Client: A tryptophan sits in an exposed strand of my target, a MaoC/PaaZ C-terminal domain-containing protein from Burkholderiaceae. How does my 66-residue minibinder meet it?

The target sequence is MNAANQDMSMAGRDFDGLNVGDSVELGGFTITDANIVAFAGVGGDFYEVHTDDEAARALGFERRIAHGLLIVSLVDAMKMRCAWRLQAVATLSLTWDYKQAVLSGDRITAVMRVESKRETKRADRGIVVLAIDVFNQRGECVQQGRTTTMMVRRSGL

The starting binder is MAFSFIFEDDDGDKVRVEVSTYKAEDKNGNEREFRRLKVRRDDEEPEATDALFFEALLEADRAFRL

Predicted structure:
Amino acid sequence: MNAANQDMSMAGRDFDGLNVGDSVELGGFTITDANIVAFAGVGGDFYEVHTDDEAARALGFERRIAHGLLIVSLVDAMKMRCAWRLQAVATLSLTWDYKQAVLSGDRITAVMRVESKRETKRADRGIVVLAIDVFNQRGECVQQGRTTTMMVRRSGL
Amino acid sequence: MAFSFIFEDDDGDKVRVEVSTYKAEDKNGNEREFRRLKVRRDDEEPEATDALFFEALLEADRAFRL
Repeated sequence: MNAANQDMSMAGRDFDGLNVGDSVELGGFTITDANIVAFAGVGGDFYEVHTDDEAARALGFERRIAHGLLIVSLVDAMKMRCAWRLQAVATLSLTWDYKQAVLSGDRITAVMRVESKRETKRADRGIVVLAIDVFNQRGECVQQGRTTTMMVRRSGL
Repeated sequence: MAFSFIFEDDDGDKVRVEVSTYKAEDKNGNEREFRRLKVRRDDEEPEATDALFFEALLEADRAFRL
């Protein structure tokens, strides 16, 4: 059976359905105080720059800022729910650059691109490097990341 | 400047974390210091859950105020 004839929109994209240079918009999300508080509770990071606007201002921010990892987590969720519907198995590595703080009330958007691919010794798997740029509502890049993701390869099942 | 550490579970699986800073130009051409987080598993086999990977991310956040 020729895997190229499968309806990728119904099954989602696996290793063979992603080509180097493909890109997709991940949509947008407005960061709220509730998001920040919930994340502090999950991770245990209640550092005052995230919880107190006066503390944030003392450090040079207009108001409290999101944890950098909250943004990474939200972008990963947007990645998994985007139009590609990635058939991912696991994240093997992550490299993430924090360029600029994301303040409560900011809206983030992101664009993801397939940077590279490689086969593995398992025929039913493949590895894809996904590059992601994250922007605020002013068009400024706030984060840049790469994930190395193990993907399902349906042709090898 | 860079800080690194290793998380290991009871099965001997390891996740390596590095937090570093580097200098680059911002959008206005001014040199600024930026933070980089790197996390990777030693084992590229995909059968294990990412629980240890996620725990390493959370600890990096707490320890380095990312």

Consultant: The binder's third strand pairs with the target strand carrying W96, from L92 to Y98, while its helix lies against target L69 and G43. These structures and all binding effects are model predictions, and experiments might show otherwise. Each mutant is built on and compared with the reference, the best design so far. Edited residues are always the binder's, and the partners they touch are the target's.

Client: L57, in the helix, rests against target L69. Describe the change in predicted affinity from L57A.

Consultant: It holds about steady, and the reference stays. Alanine still reaches L69, while binder L58 picks up L69 and binder F54 picks up D76. The neighbours may be making up for the lost bulk.

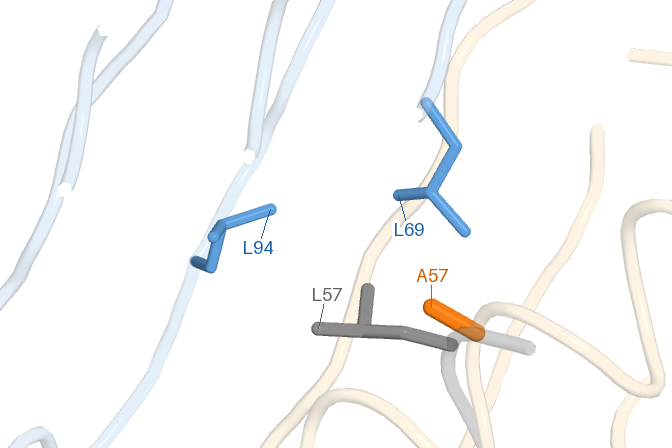
L57A beside target L69 and L94, with the old side chain gray, the new one orange and target residues blue. Each close-up shows one of several predicted models, with close polar atoms joined by dashes; the text counts only contacts that most of the models share.

Client: P46, in the loop after the third strand, only grazes target V89. Would you keep P46V or drop it?

Consultant: Drop it; predicted binding suffers badly, and no reliable pose emerges. So faint a contact cannot explain that. Proline's ring restricts the backbone, so it probably shapes this loop.

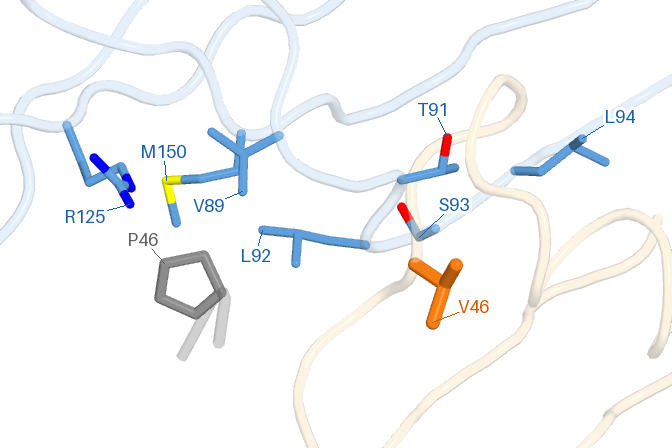
P46V laid onto the earlier design's pose, near target V89, L92 and R125.

Client: On the third strand, R36 and K38 touch target T95, and R36 also forms a salt bridge with D97. Loop residue E44 touches L92 and pairs with R118. How is binding affected by R36I+K38R+E44I?

Consultant: Very negatively, in the prediction, with no dependable placement. Isoleucine can sustain neither salt bridge, a plausible cause, though the edits cannot be separated.

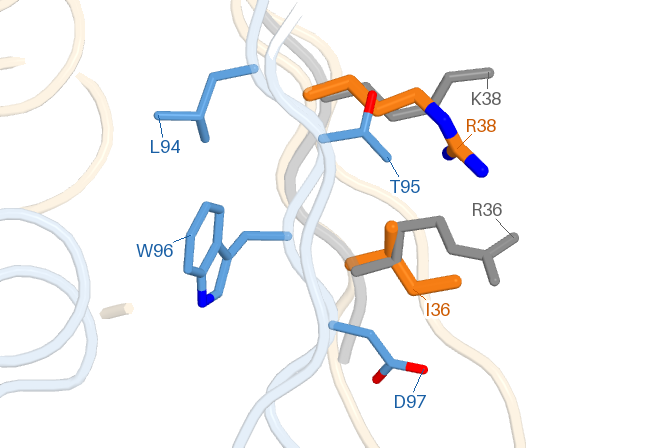
R36I and K38R with target T95, W96 and D97.

Client: Strand residue R40 touches target S93. In the helix, D50 meets A90 and hydrogen-bonds to the T91 backbone, while R62 does both with G43. Verdict on R40K+D50I+R62Q?

Consultant: Detrimental to predicted binding, and the pose is uncertain. Isoleucine cannot make aspartate's side-chain hydrogen bond, and glutamine is shorter than arginine, so either end of the helix may lose its hold.

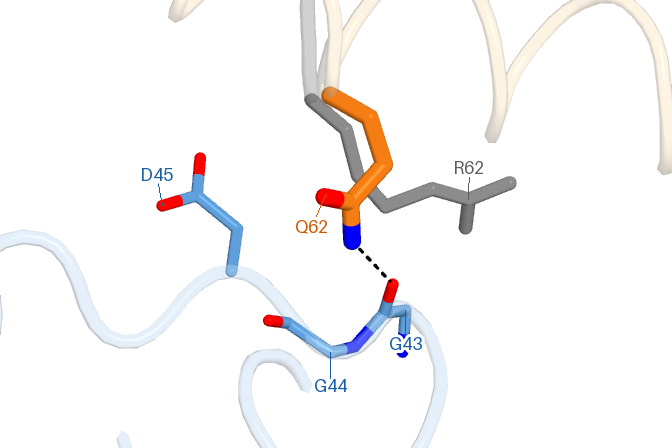
R62Q with target G43, G44 and D45.

Client: Back to R36, which lies on target T95 and pairs with D97. True or false: R36P would favor binding.

Consultant: False; it is predicted to disfavor binding strongly, leaving no credible pose. Proline removes the charge and lacks the backbone NH that a sheet needs, so both the salt bridge and the strand's shape are probably lost.

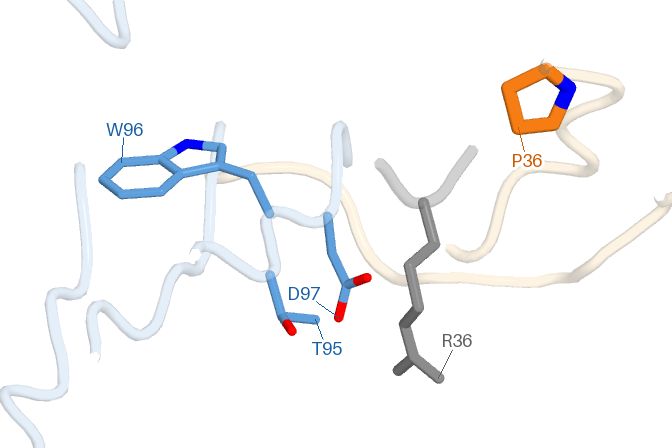
R36P laid onto the earlier design's pose, beside target T95, W96 and D97.

Client: K38 touches target T95, loop residue E45 brushes K121 and R122, and helix residue F54 has no lasting partner. What does K38E+E45D+F54W do to predicted affinity?

Consultant: It rises, and this becomes the reference. E38 still touches T95, D45 takes over a salt bridge to R122 from binder E47, and W54 reaches target S73 and D76. The larger ring may fill space that phenylalanine leaves open, but the credit belongs to the set.

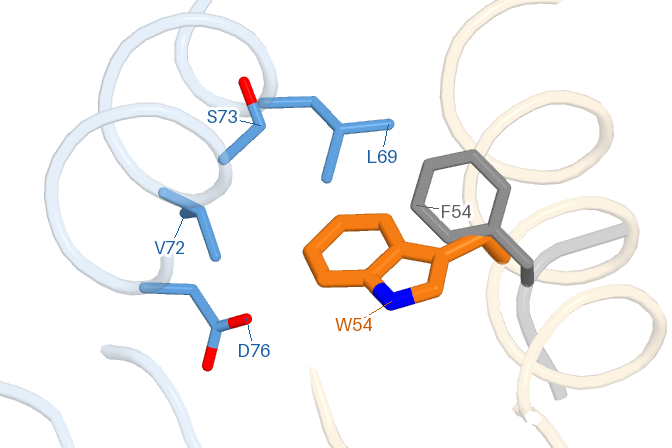
F54W with target L69, V72, S73 and D76.

Client: The last residue, L66, leans on target Y98 and shares a backbone hydrogen bond with G68. Keep L66I or drop it?

Consultant: Keep it; predicted binding improves, so the reference now carries it. The I66 backbone bonds to Y98 instead. Far away, binder E44 gains I127, and binder P46 and E47 engage R122 as binder D45 lets go. Branching near the backbone may reposition the tail and slightly reseat the binder.

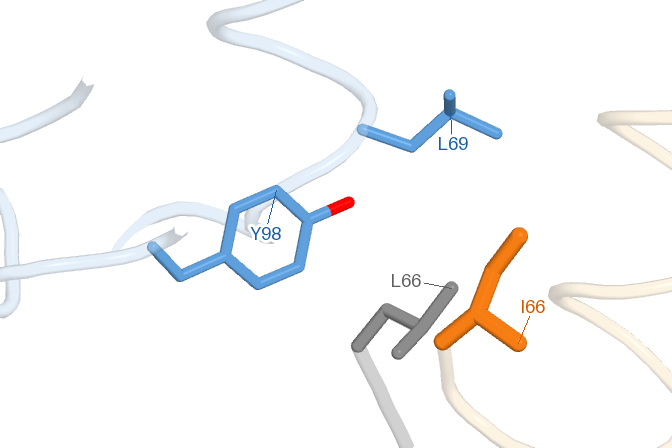
L66I with target L69 and Y98.

Client: E38 touches target T95, loop residue T49 skims A90, and helix residue L58 sits against F39 and V42. How does E38Q+T49D+L58H affect binding?

Consultant: It doesn't, really, in the prediction, so the reference stands. Q38 keeps T95, D49 has no regular partner, and H58 touches target F39 and G43. These positions seem tolerant, unless opposing effects cancel.

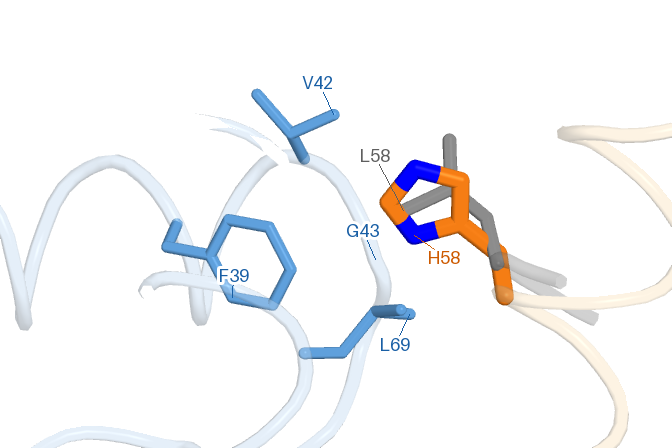
L58H with target F39, V42, G43 and L69.

Client: Strand residue R35 pairs its backbone with target Y98 and also lies against it. Your verdict on R35G?

Consultant: Detrimental to modelled affinity. The backbone bond survives, but the packing goes, and binder L37 loses L94. Glycine offers no side chain and favors sheets poorly, so the strand probably loosens.

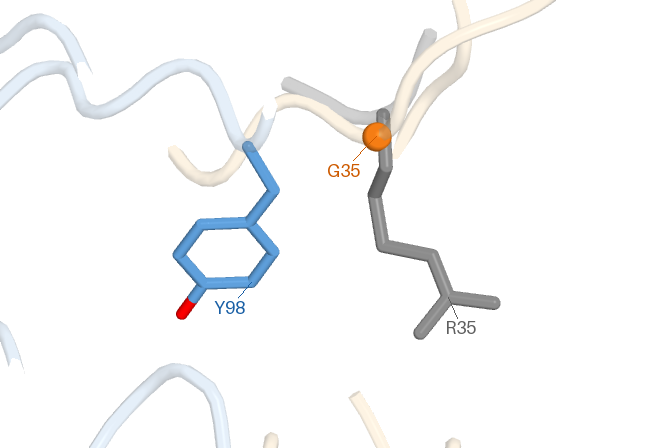
R35G beside target Y98.

Client: R41 pairs with target L92, lies against it and bonds to the T91 backbone. E44 touches L92 and I127 and pairs with R118, while tail residue R65 touches Y47. True or false: R41T+E44K+R65I would favor binding.

Consultant: False; it is expected to disfavor binding. T41 keeps L92 but loses T91, I65 keeps Y47, and K44 holds on to nothing. A positive charge facing R118 is the likeliest problem, though it isn't isolated.

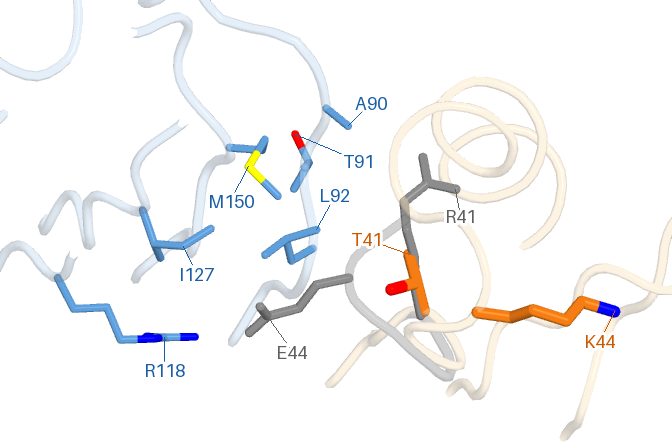
R41T and E44K with target T91, L92, R118 and I127.

Client: Helix residue F53 touches target T91, S93 and L94. How does predicted affinity change with F53L?

Consultant: It rises, giving a new reference. Leucine keeps only T91, and the backbone of binder P46 gains a hydrogen bond to R125. Touching more isn't necessarily fitting better: the rigid ring may crowd the target strand, whereas leucine lets the adjoining loop settle.

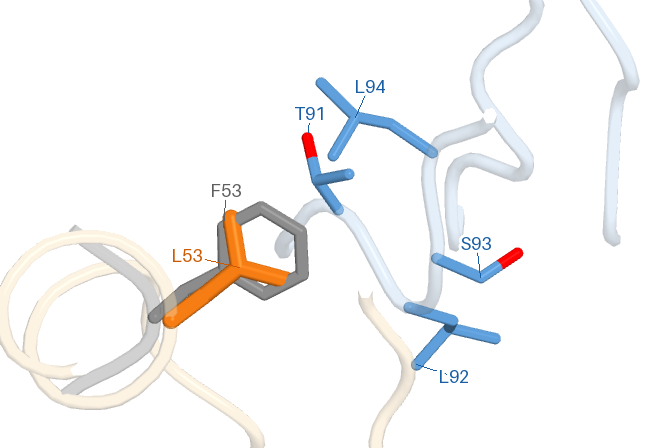
F53L with target T91, L92, S93 and L94.

Client: Y22, on the second strand, touches target D97 and hydrogen-bonds to K99. F34 also touches K99, and L57 touches L69. Would you keep Y22R+F34Y+L57F?

Consultant: Drop it; predicted binding suffers greatly. Y34 touches D97 and K99, and F57 touches L69 and L94, but R22 finds no stable partner. Binder V39 also loses L94, and binder P46 its bond to R125. Arginine may be repelled by K99, or the new ring at 57 may crowd the strands.

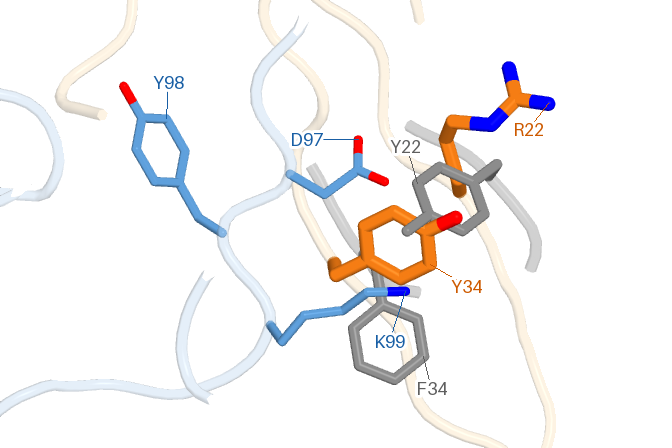
F34Y and Y22R with target D97, Y98 and K99.

Client: L37 pairs its backbone with target W96, V39 pairs with and lies against L94, and L53 touches T91. How is binding affected by L37E+V39A+L53Q?

Consultant: Very negatively, by prediction, and no trustworthy pose remains. The edits together strip hydrophobic surface from the middle of the interface and introduce a charge there, which could unsettle the binder's own fold too.

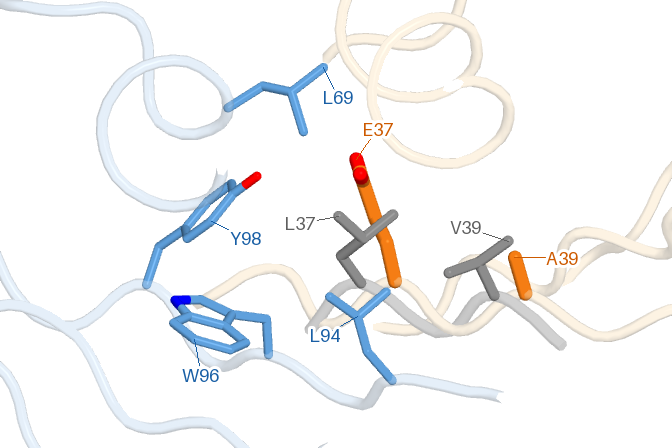
L37E and V39A laid onto the earlier design's pose, with target L69, L94, W96 and Y98.

Client: R40 touches target S93, L57 touches L69, and the I66 backbone bonds to Y98. Verdict on R40A+L57A+I66M?

Consultant: Beneficial to predicted binding, and this is now the reference. Both alanines keep their partners, and M66 adds packing against Y98 while retaining the bond. Binder W54 gains L94 and binder L58 gains L69, perhaps using the room freed at 57. L57A alone is neutral in the starting design, so the gain may come from the other edits or the combination.

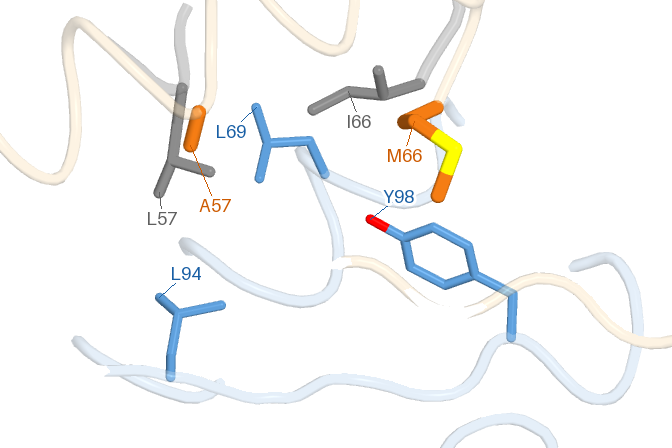
I66M and L57A with target L69, L94 and Y98.

Client: E33, early in the third strand, has no consistent partner. F34 touches target K99, and L53 touches T91. True or false: E33P+F34M+L53F would favor binding.

Consultant: False; predicted binding is much weaker. P33 stays unengaged, M34 keeps K99, and F53 regains S93 and L94. Binder Y22 loses its bond to K99, and binder P46 and E47 lose theirs to R125. Crowding by the ring could contribute, as could proline in a strand.

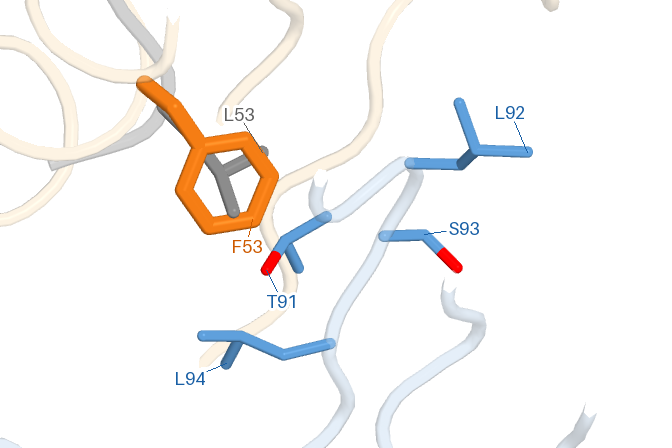
L53F with target T91, L92, S93 and L94.

Client: Again F34 touches target K99 and L53 touches T91, while R41 pairs with and lies against L92. Describe the effect of F34M+R41Y+L53F.

Consultant: Predicted affinity falls. M34 and Y41 keep those contacts and F53 spreads onto S93 and L94, but binder Y22 loses its K99 bond, binder E44 loses L92, and binder P46 loses R122. The loop seems displaced again.

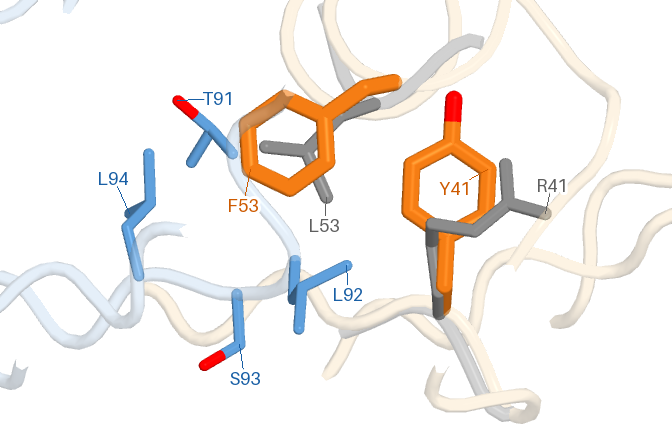
L53F and R41Y with target T91, L92, S93 and L94.

Client: And L53F alone, replacing that leucine against target T91? Keep or drop?

Consultant: Drop it; modelled binding suffers severely. F53 again reaches S93 and L94, while binder E44 loses L92 and I127, and binder P46 shifts from R122 toward A90 and L92. This edit suffices for a large loss, probably by dislodging the loop. The contacts don't explain why the previous mutant, which includes it, loses less.

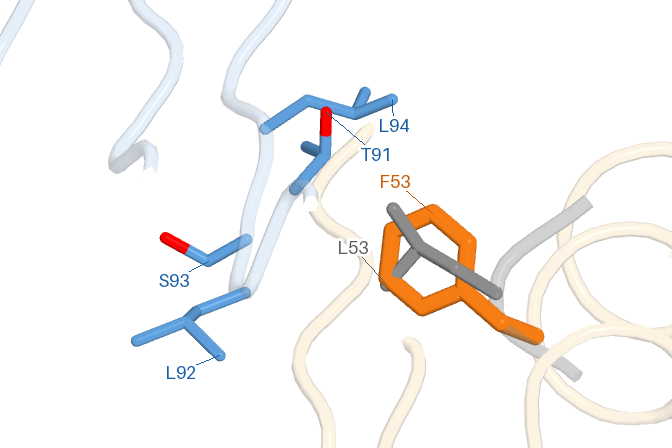
L53F by itself, with target T91, L92, S93 and L94.

Client: Loop residue A48 lies just within reach of target V89, A90 and L92. How does A48L affect binding?

Consultant: Negatively, according to the prediction. Leucine merely brushes A90. Binder R41 and D50 gain bonds to T91, but binder P46 loses both R122 and R125. The extra bulk seems to move the loop away from those arginines.

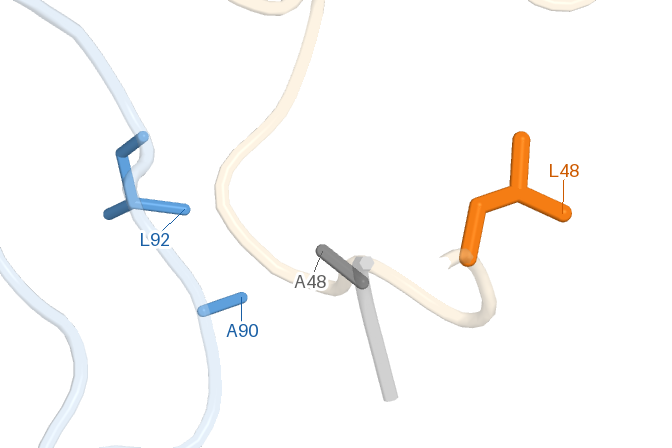
A48L with target A90 and L92.

Client: R35 pairs with and leans on target Y98, A48 grazes V89, A90 and L92, and L53 touches T91. Verdict on R35V+A48P+L53F?

Consultant: Strongly detrimental to predicted affinity. V35 keeps both Y98 contacts, P48 stays peripheral, and F53 again adds S93 and L94. Binder E44 and P46 suffer the same losses as with L53F alone, so that edit could account for the result.

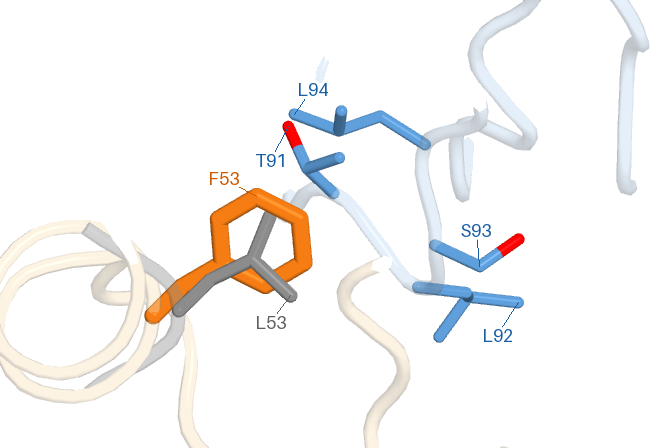
L53F in the combined mutant, with target T91, L92, S93 and L94.

Client: Which design comes out best overall?

Consultant: The current reference, K38E+R40A+E45D+F53L+F54W+L57A+L66M relative to the start. It is predicted to bind far better, with a confidently modelled interface.

Its sequence is MAFSFIFEDDDGDKVRVEVSTYKAEDKNGNEREFRRLEVARDDEDPEATDALLWEAALEADRAFRM

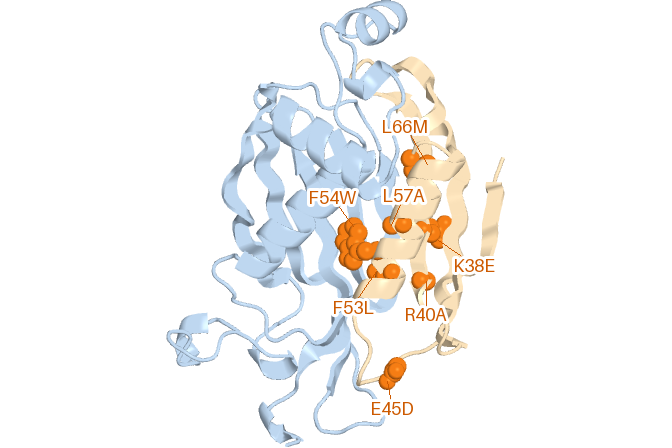
The whole final complex, with the target pale blue, the binder pale orange and side chains that differ from the start as orange spheres.

Client: So what does this target want from a binder?

Consultant: The predictions favor a strand whose backbone, at binder 35, 37, 39 and 41, pairs with target Y98, W96, L94 and L92. They favor hydrophobic side chains at 37 and 39, arginine at 36 facing D97, and aromatics at 22 and 34 beside K99. Positions 38 and 40 appear more forgiving.

In the loop, they favor acids at 44 and 47 facing target R118, R122 and R125, with proline at 46 and a small residue at 48. The helix does best with leucine at 53, tryptophan at 54 against target L69, V72, S73, D76 and L94, and room around it, as alanine at 57 provides. Binder D50 and R62 bond to the target backbone, and methionine at 66 lies against Y98. Several of these preferences rest on grouped edits and are less certain.

The predictions argue against proline or glycine in the pairing strand, polar replacements at its hydrophobic centre, a positive charge at 44, and phenylalanine at 53, where added contacts come with weaker predicted binding.